# A helical minibinder for the exodeoxyribonuclease 7 small subunit

The target, the exodeoxyribonuclease 7 small subunit from Gammaproteobacteria: MAKAKKLDLESSLQSLEELVDRMENGDLSLEESLKEFELGIKLIQSCQKSLTDAEQKVETLLNSSALAKPVDFD

The starting binder, 94 residues long: DELEFDPEKALKFVEIMLDNLLDTLELLEELKEFLEEAEEEEEFDEEVIEEYERVVDRLKDKVEVMLELADRAKEILEELIELEEEEEEEEEED

This is the structural model for those sequences.
């Protein structure tokens, strides 16, 4: 489970890095660049979701490390 | 093969993309701060936290590049639209 998420995050990040390189250095038309932007947003959202999931896991560990009381989280 | 490019539609798309990229950058900055605080807690595996920090930095760097490219695309699209509007106004003058 956790290993599969790490592989997805790294793969998505590498794909994003390749995409941005094409946009910076490629001779793309404006239309082609807009299509790459759309794909890039999806890759960014995938990376962001994986990072947000990791943040929640860390936050849970912080809250469980002692007899900590919940703080206002709404 | 036919030119289906619509500068006004493309501009709206780019504006939405700019908003998304800015929101993502803010979230990544918040995540980085959280990870830095978590790194100070010795209860966590430092190597795991540092790996996530590196990924956040890599992603933030690419988001910033995309912001620059989108901003340039917006400027180009705005200029194209202005030129088309000026040409139309000249043709429709009484």
């Amino acid at each position: 489970m956790a290993k599969a998420k790490k592989l997805d995050l790294e793969s998505s990040l590498q794909s994003l890095e390749e995409l941005v390189d094409r946009m910076e250095n490629g001779d793309l038309s404006l239309e082609e660049s807009l299509k790459e932007f759309e794909l890039g947003i999806k890759l960014i959202q995938s990376c962001q979701k994986s990072l947000t999931d990791a943040e929640q896991k860390v936050e849970t560990l912080l809250n469980s490390s002692a007899l900590a009381k919940p703080v206002d989280f709404d | 093969d036919e030119l289906e490019f619509d500068p006004e539609k493309a501009l709206k798309f780019v504006e939405i993309m700019l908003d998304n990229l800015l929101d993502t950058l803010e979230l990544l900055e918040e995540l980085k701060e959280f990870l830095e605080e978590a790194e100070e807690e010795e209860e966590f595996d430092e190597e795991v936290i540092e790996e996530y920090e590196r990924v956040v930095d890599r992603l933030k760097d690419k988001v910033e590049v995309m912001l620059e490219l989108a901003d340039r695309a917006k400027e180009i699209l705005e200029e194209l639209i202005e030129l088309e509007e000026e040409e139309e106004e000249e043709e429709e003058e009484d």

The site ran along the target's helices, where a hydrophobic strip including Leu13, Leu30, Leu34, Phe37, Ile41, Ile44, Leu51 and Leu62 was bordered by polar and charged residues. The binder covered it with two helices and adjoining loops. All structures and binding outcomes here were predictions, unsupported by experimental measurement. Each candidate was made from, and compared with, the best design so far, called the current lead.

## The middle of helix 1 and the connecting loop

The first candidate carried N20F in helix 1, where Asn20 had only grazed target Ile41. Predicted binding was stronger, and this became the current lead. Phe20 lay against target Ile41, Ile44, Gln45 and Gln48, although binder Thr24 lost its contact with Ile44. The ring probably covered hydrophobic surface that the small, polar asparagine had left exposed.

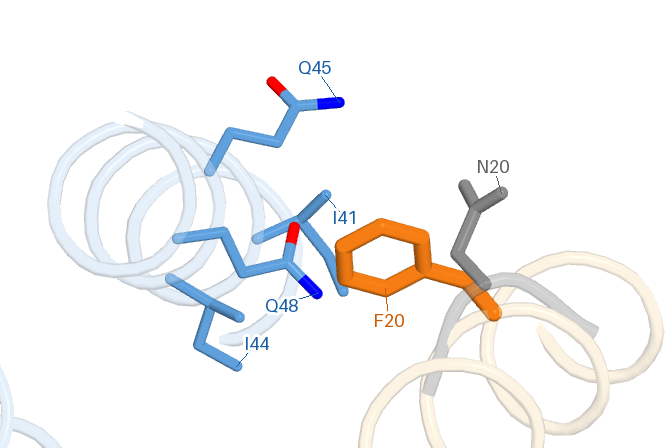
N20F, with the old side chain in gray, the new one in orange, and target Ile41, Ile44, Gln45 and Gln48 in blue. The close-ups each come from a single predicted structure, whose polar contacts are dashed; only those that persist from model to model count as bonds in the text.

E43D shortened loop residue Glu43, which in the current lead just brushed target Leu62. Predicted binding was unchanged, and the edit was dropped. Asp43 formed a hydrogen bond to target Ser65, but such a bond may gain little where water competes for both partners.

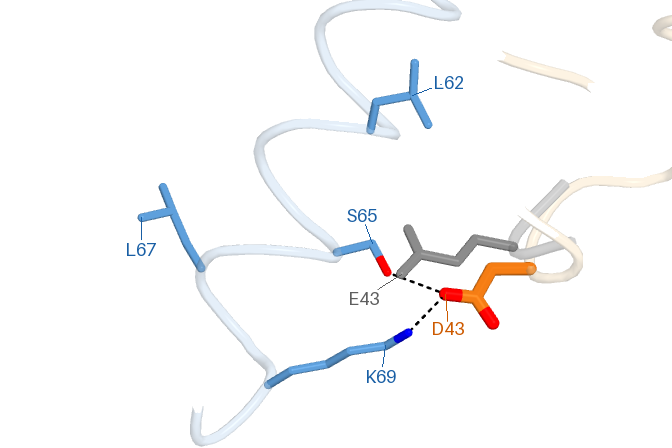
E43D beside target Leu62, Ser65, Leu67 and Lys69.

## The patch around target Phe37

The next candidate combined M17G in helix 1 with A73L in helix 2. Met17 had rested on target Phe37 and Ile41, while Ala73 had scarcely reached target Leu30 and Phe37. The predicted effect was positive, and both edits were carried forward.

Gly17 made little contact, but Leu73 packed against target Leu34 and Phe37. Binder Phe13 and Val14 also reached Phe37, and binder Ala10 reached Leu34, while some contacts elsewhere were lost. Leucine may have filled a gap, or removing methionine may have let helix 1 settle closer. Neither edit was tested alone.

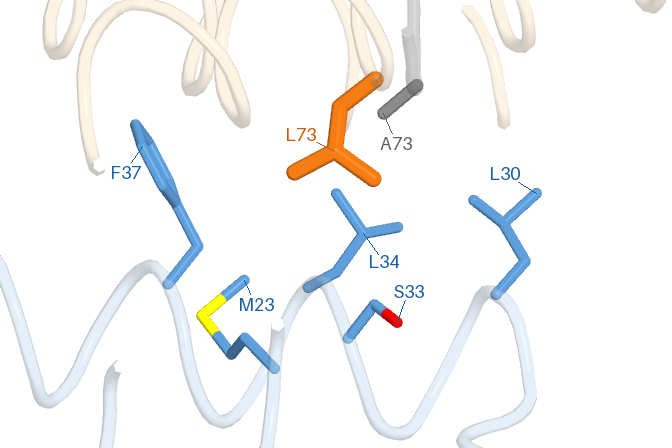
A73L among target Met23, Leu30, Ser33, Leu34 and Phe37.

## The loop beside target Leu62

F44V replaced a loop phenylalanine that lay on target Val58 and Leu62. This candidate was predicted to bind more tightly and became the current lead. Val44 retained only Leu62, but binder Ile49 now met Val58, and binder Glu41 and Glu43 met target Leu62 and Ser65, respectively. The smaller side chain plausibly gave its neighbors room to approach.

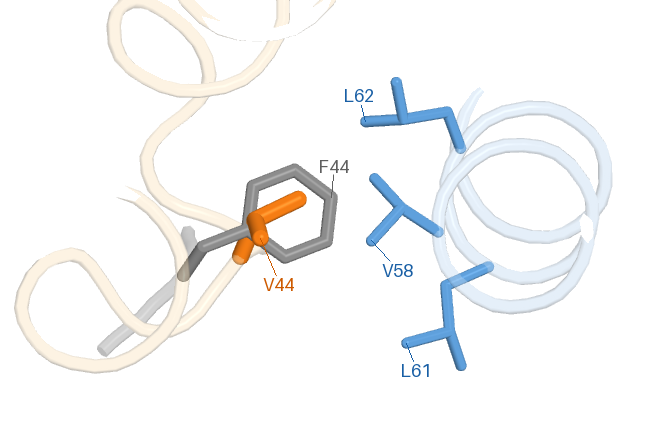
F44V with target Val58, Leu61 and Leu62.

E43K reversed the charge of the adjacent glutamate, which now touched target Ser65. The predicted effect was neutral, so the current lead stood. Lys43 touched target Leu62 instead, and the sign of the charge seemed to matter little here.

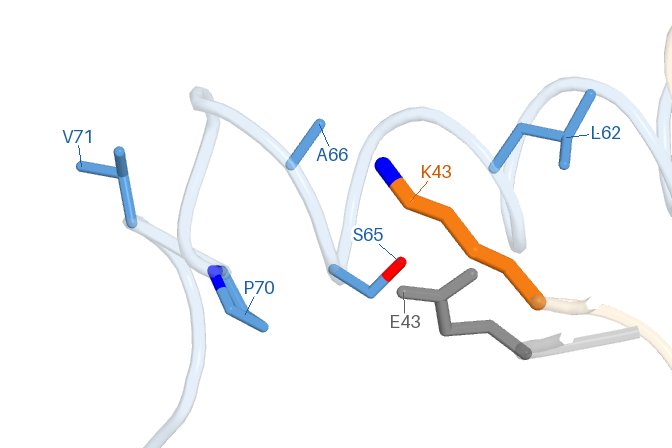
E43K near target Leu62, Ser65 and Ala66.

## Along helix 2

K9A and A70G were made together. Lys9, in helix 1, had no lasting target contact, while Ala70, in helix 2, sat against target Phe37. Predicted binding stayed about the same, and neither edit was kept. Ala9 remained unengaged and Gly70 hardly reached Phe37, while binder Leu73 gained target Ser33. Other side chains around Phe37 may have made the lost methyl group dispensable.

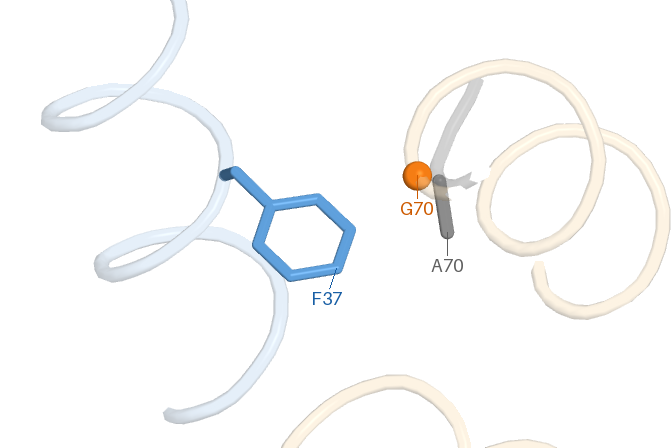
A70G opposite target Phe37.

L69F enlarged a leucine that touched target Met23. The candidate was expected to be an equivalent binder and was set aside. Phe69 held Met23 and added target Glu24, a charged residue that probably offered the ring little hydrophobic surface.

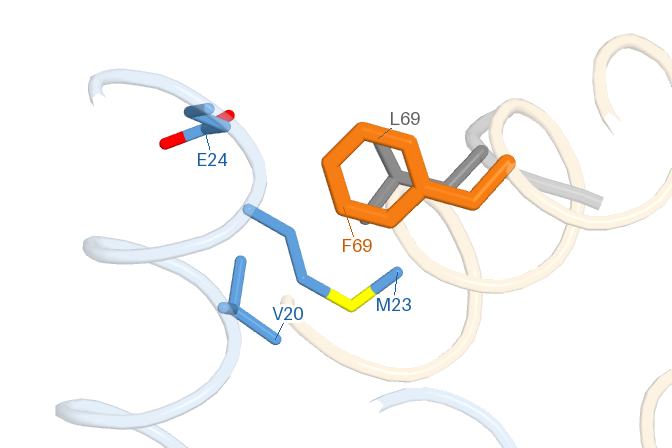
L69F with target Val20, Met23 and Glu24.

R58N and L59V changed adjacent residues. Arg58 had formed salt bridges with target Glu10 and Glu17 and leaned on target Leu13, while Leu59 had contacted target Leu13 and Cys47. Predicted binding was far weaker, and the pair was rejected.

Asn58 still touched Leu13 and hydrogen-bonded to Glu17, but the salt bridges were gone, and binder Glu51 lay near the like-charged target Glu10. Val59 kept only Cys47. Poorer charge pairing and looser packing could both have contributed, and their shares could not be separated.

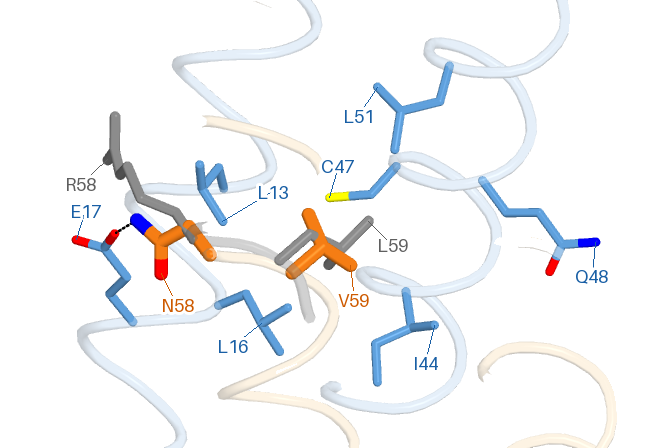
R58N and L59V with target residues including Leu13, Glu17 and Cys47.

## The edge at target Leu30

I76L exchanged an isoleucine resting on target Leu30 for its isomer. Predicted binding was unchanged, and isoleucine stayed. Leu76 made the same contact, suggesting that branching mattered little.

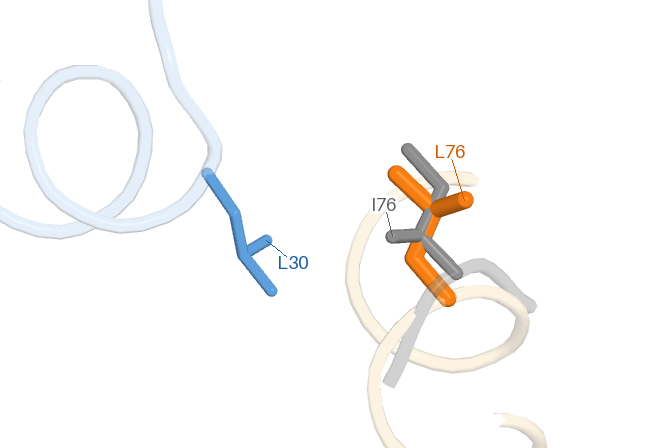
I76L against target Leu30.

Another candidate paired D61K with I76R. Asp61 had no stable partner on the target, whereas Ile76 touched target Leu30. The predicted effect was neutral, and both edits were dropped. Lys61 found no partner either, Arg76 still met Leu30, and binder Leu73 added target Ser33. Arginine's methylene groups may have stood in for isoleucine.

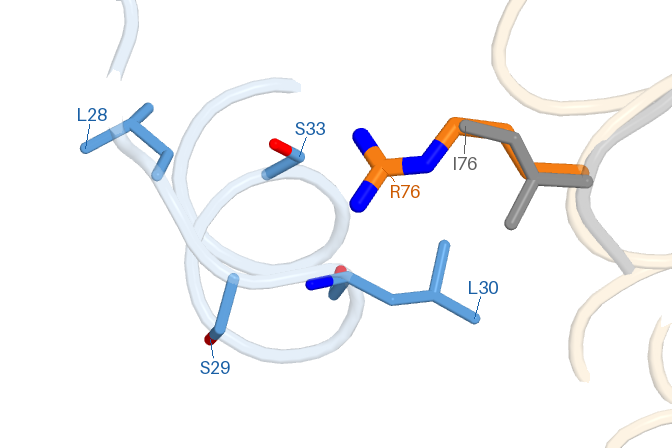
I76R near target Leu28, Ser29, Leu30 and Ser33.

I76K alone then altered the same contact with target Leu30. The candidate was predicted to bind about as tightly as the current lead, which was retained. Lys76 also lay on Leu30, so a stretch of aliphatic chain apparently sufficed, with or without a terminal charge.

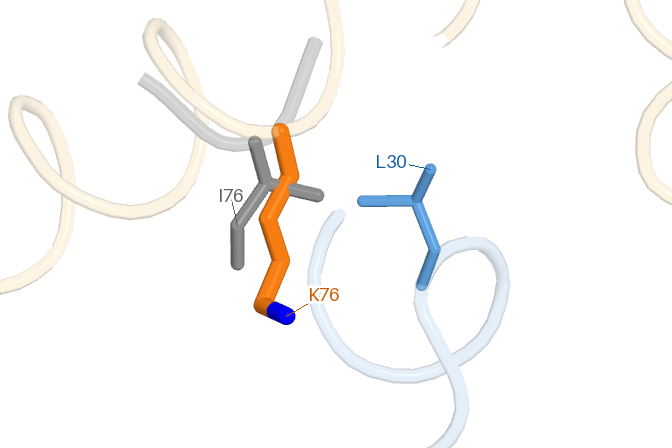
I76K beside target Leu30.

## Toward the ends of helix 1

F13H replaced a ring that contacted target Phe37 and Glu38. Predicted binding was essentially unchanged, and phenylalanine was retained. His13 had no persistent target contact, and binder Val55 lost target Leu13. The contacts did not explain why these losses were tolerated.

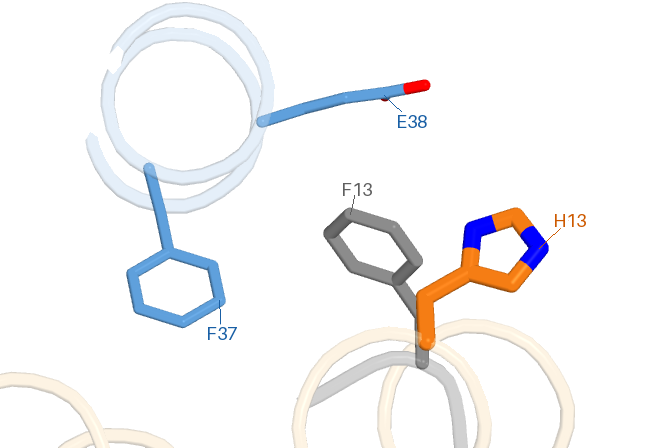
F13H with target Phe37 and Glu38.

L31M changed a leucine lying against target Leu51 and Glu55. The predicted effect was neutral, and the edit was not adopted. Met31 kept Leu51 and traded Glu55 for target Thr52, probably preserving similar hydrophobic cover.

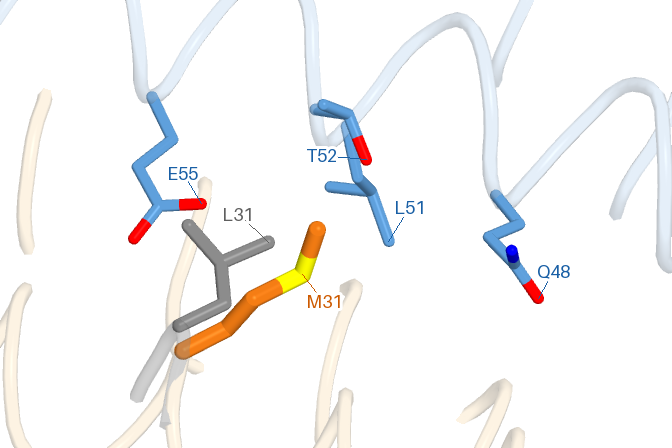
L31M among target Gln48, Leu51, Thr52 and Glu55.

## The groove between target Leu13 and Cys47

L59F put a ring in place of the leucine that spanned target Leu13 and Cys47. This candidate was expected to be a weaker binder and was discarded. Phe59 kept those partners and added target Leu16, Ile44, Gln48 and Leu51. Nearby, binder Tyr52 gained Leu51, while binder Val55 lost Leu13. The ring may have crowded the groove, touching more residues while fitting less well.

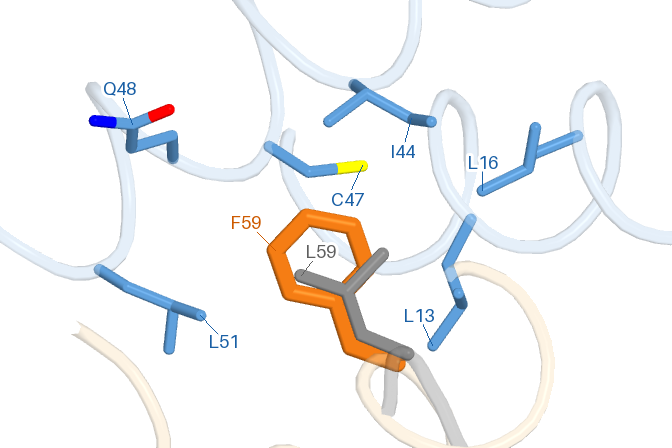
L59F surrounded by target Leu13, Leu16, Ile44, Cys47, Gln48 and Leu51.

## The loops at the rim

E43Q removed the charge from the glutamate beside target Ser65. Predicted binding was unchanged, and glutamate stayed. Gln43 touched both target Leu62 and Ser65. Together with the aspartate and lysine results, this suggested a position indifferent to which polar side chain it carried.

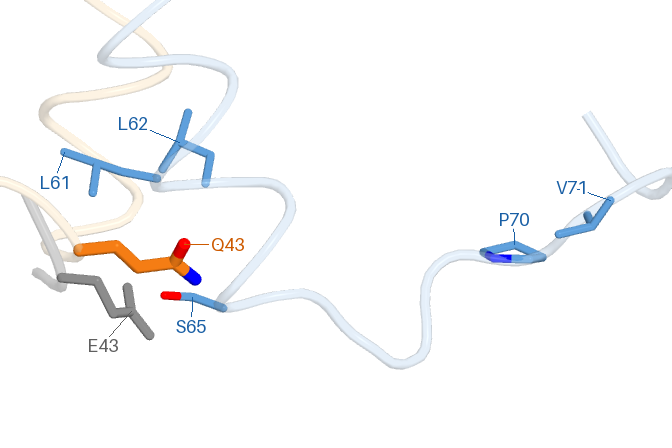
E43Q near target Leu61, Leu62 and Ser65.

F5V shrank a residue in the binder's N-terminal loop that covered target Leu30, Glu31 and Leu34. The predicted effect was neutral, leaving the current lead in place. Val5 reached the same residues, so the full ring appeared unnecessary.

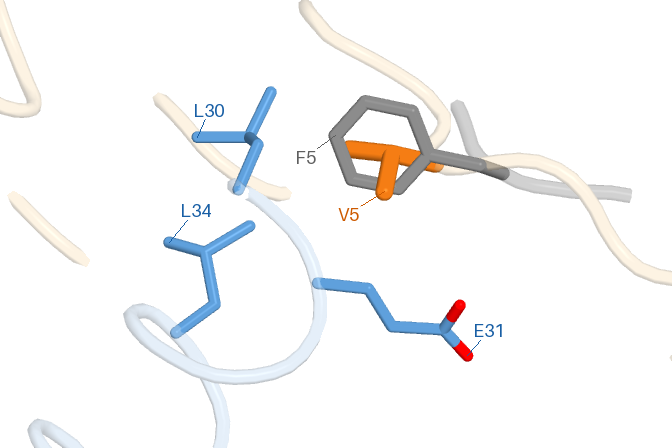
F5V with target Leu30, Glu31 and Leu34.

## The whole interface

The best design overall carried M17G, N20F, F44V and A73L. It was predicted to bind far more tightly than the starting binder, and its interface was modelled with confidence.

Its sequence: DELEFDPEKALKFVEIGLDFLLDTLELLEELKEFLEEAEEEEEVDEEVIEEYERVVDRLKDKVEVMLELADRLKEILEELIELEEEEEEEEEED

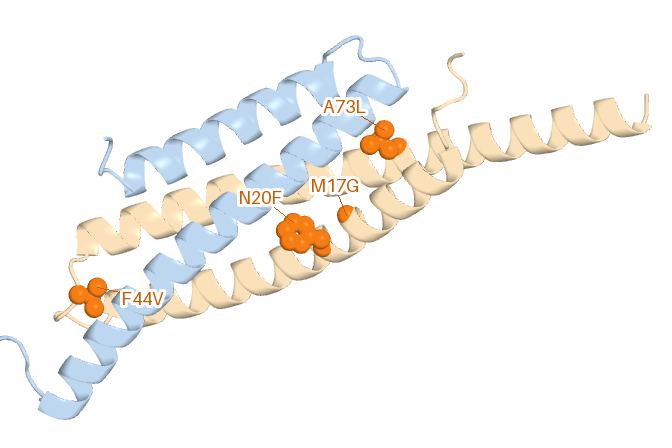
The final complex, with the target in pale blue, the binder in pale orange and the side chains changed from the start as orange spheres.

The predictions favored hydrophobic side chains sized to the space available. Binder position 20 preferred phenylalanine to asparagine over target Ile41 and Ile44, whereas position 44 preferred valine to phenylalanine beside target Leu62. Around target Phe37, binder Leu73 and Gly17 were favored as a pair. Binder Leu21, Phe34, Val55 and Met66 also lined the interface, but were never varied.

The predictions also favored keeping binder Arg58, positively charged between target Glu10 and Glu17, alongside the medium-sized Leu59. The changes to avoid were phenylalanine at position 59 and the combination of Asn58 with Val59. Binder positions 5, 13, 31, 43, 69 and 76 tolerated the replacements tried, with no predicted gain.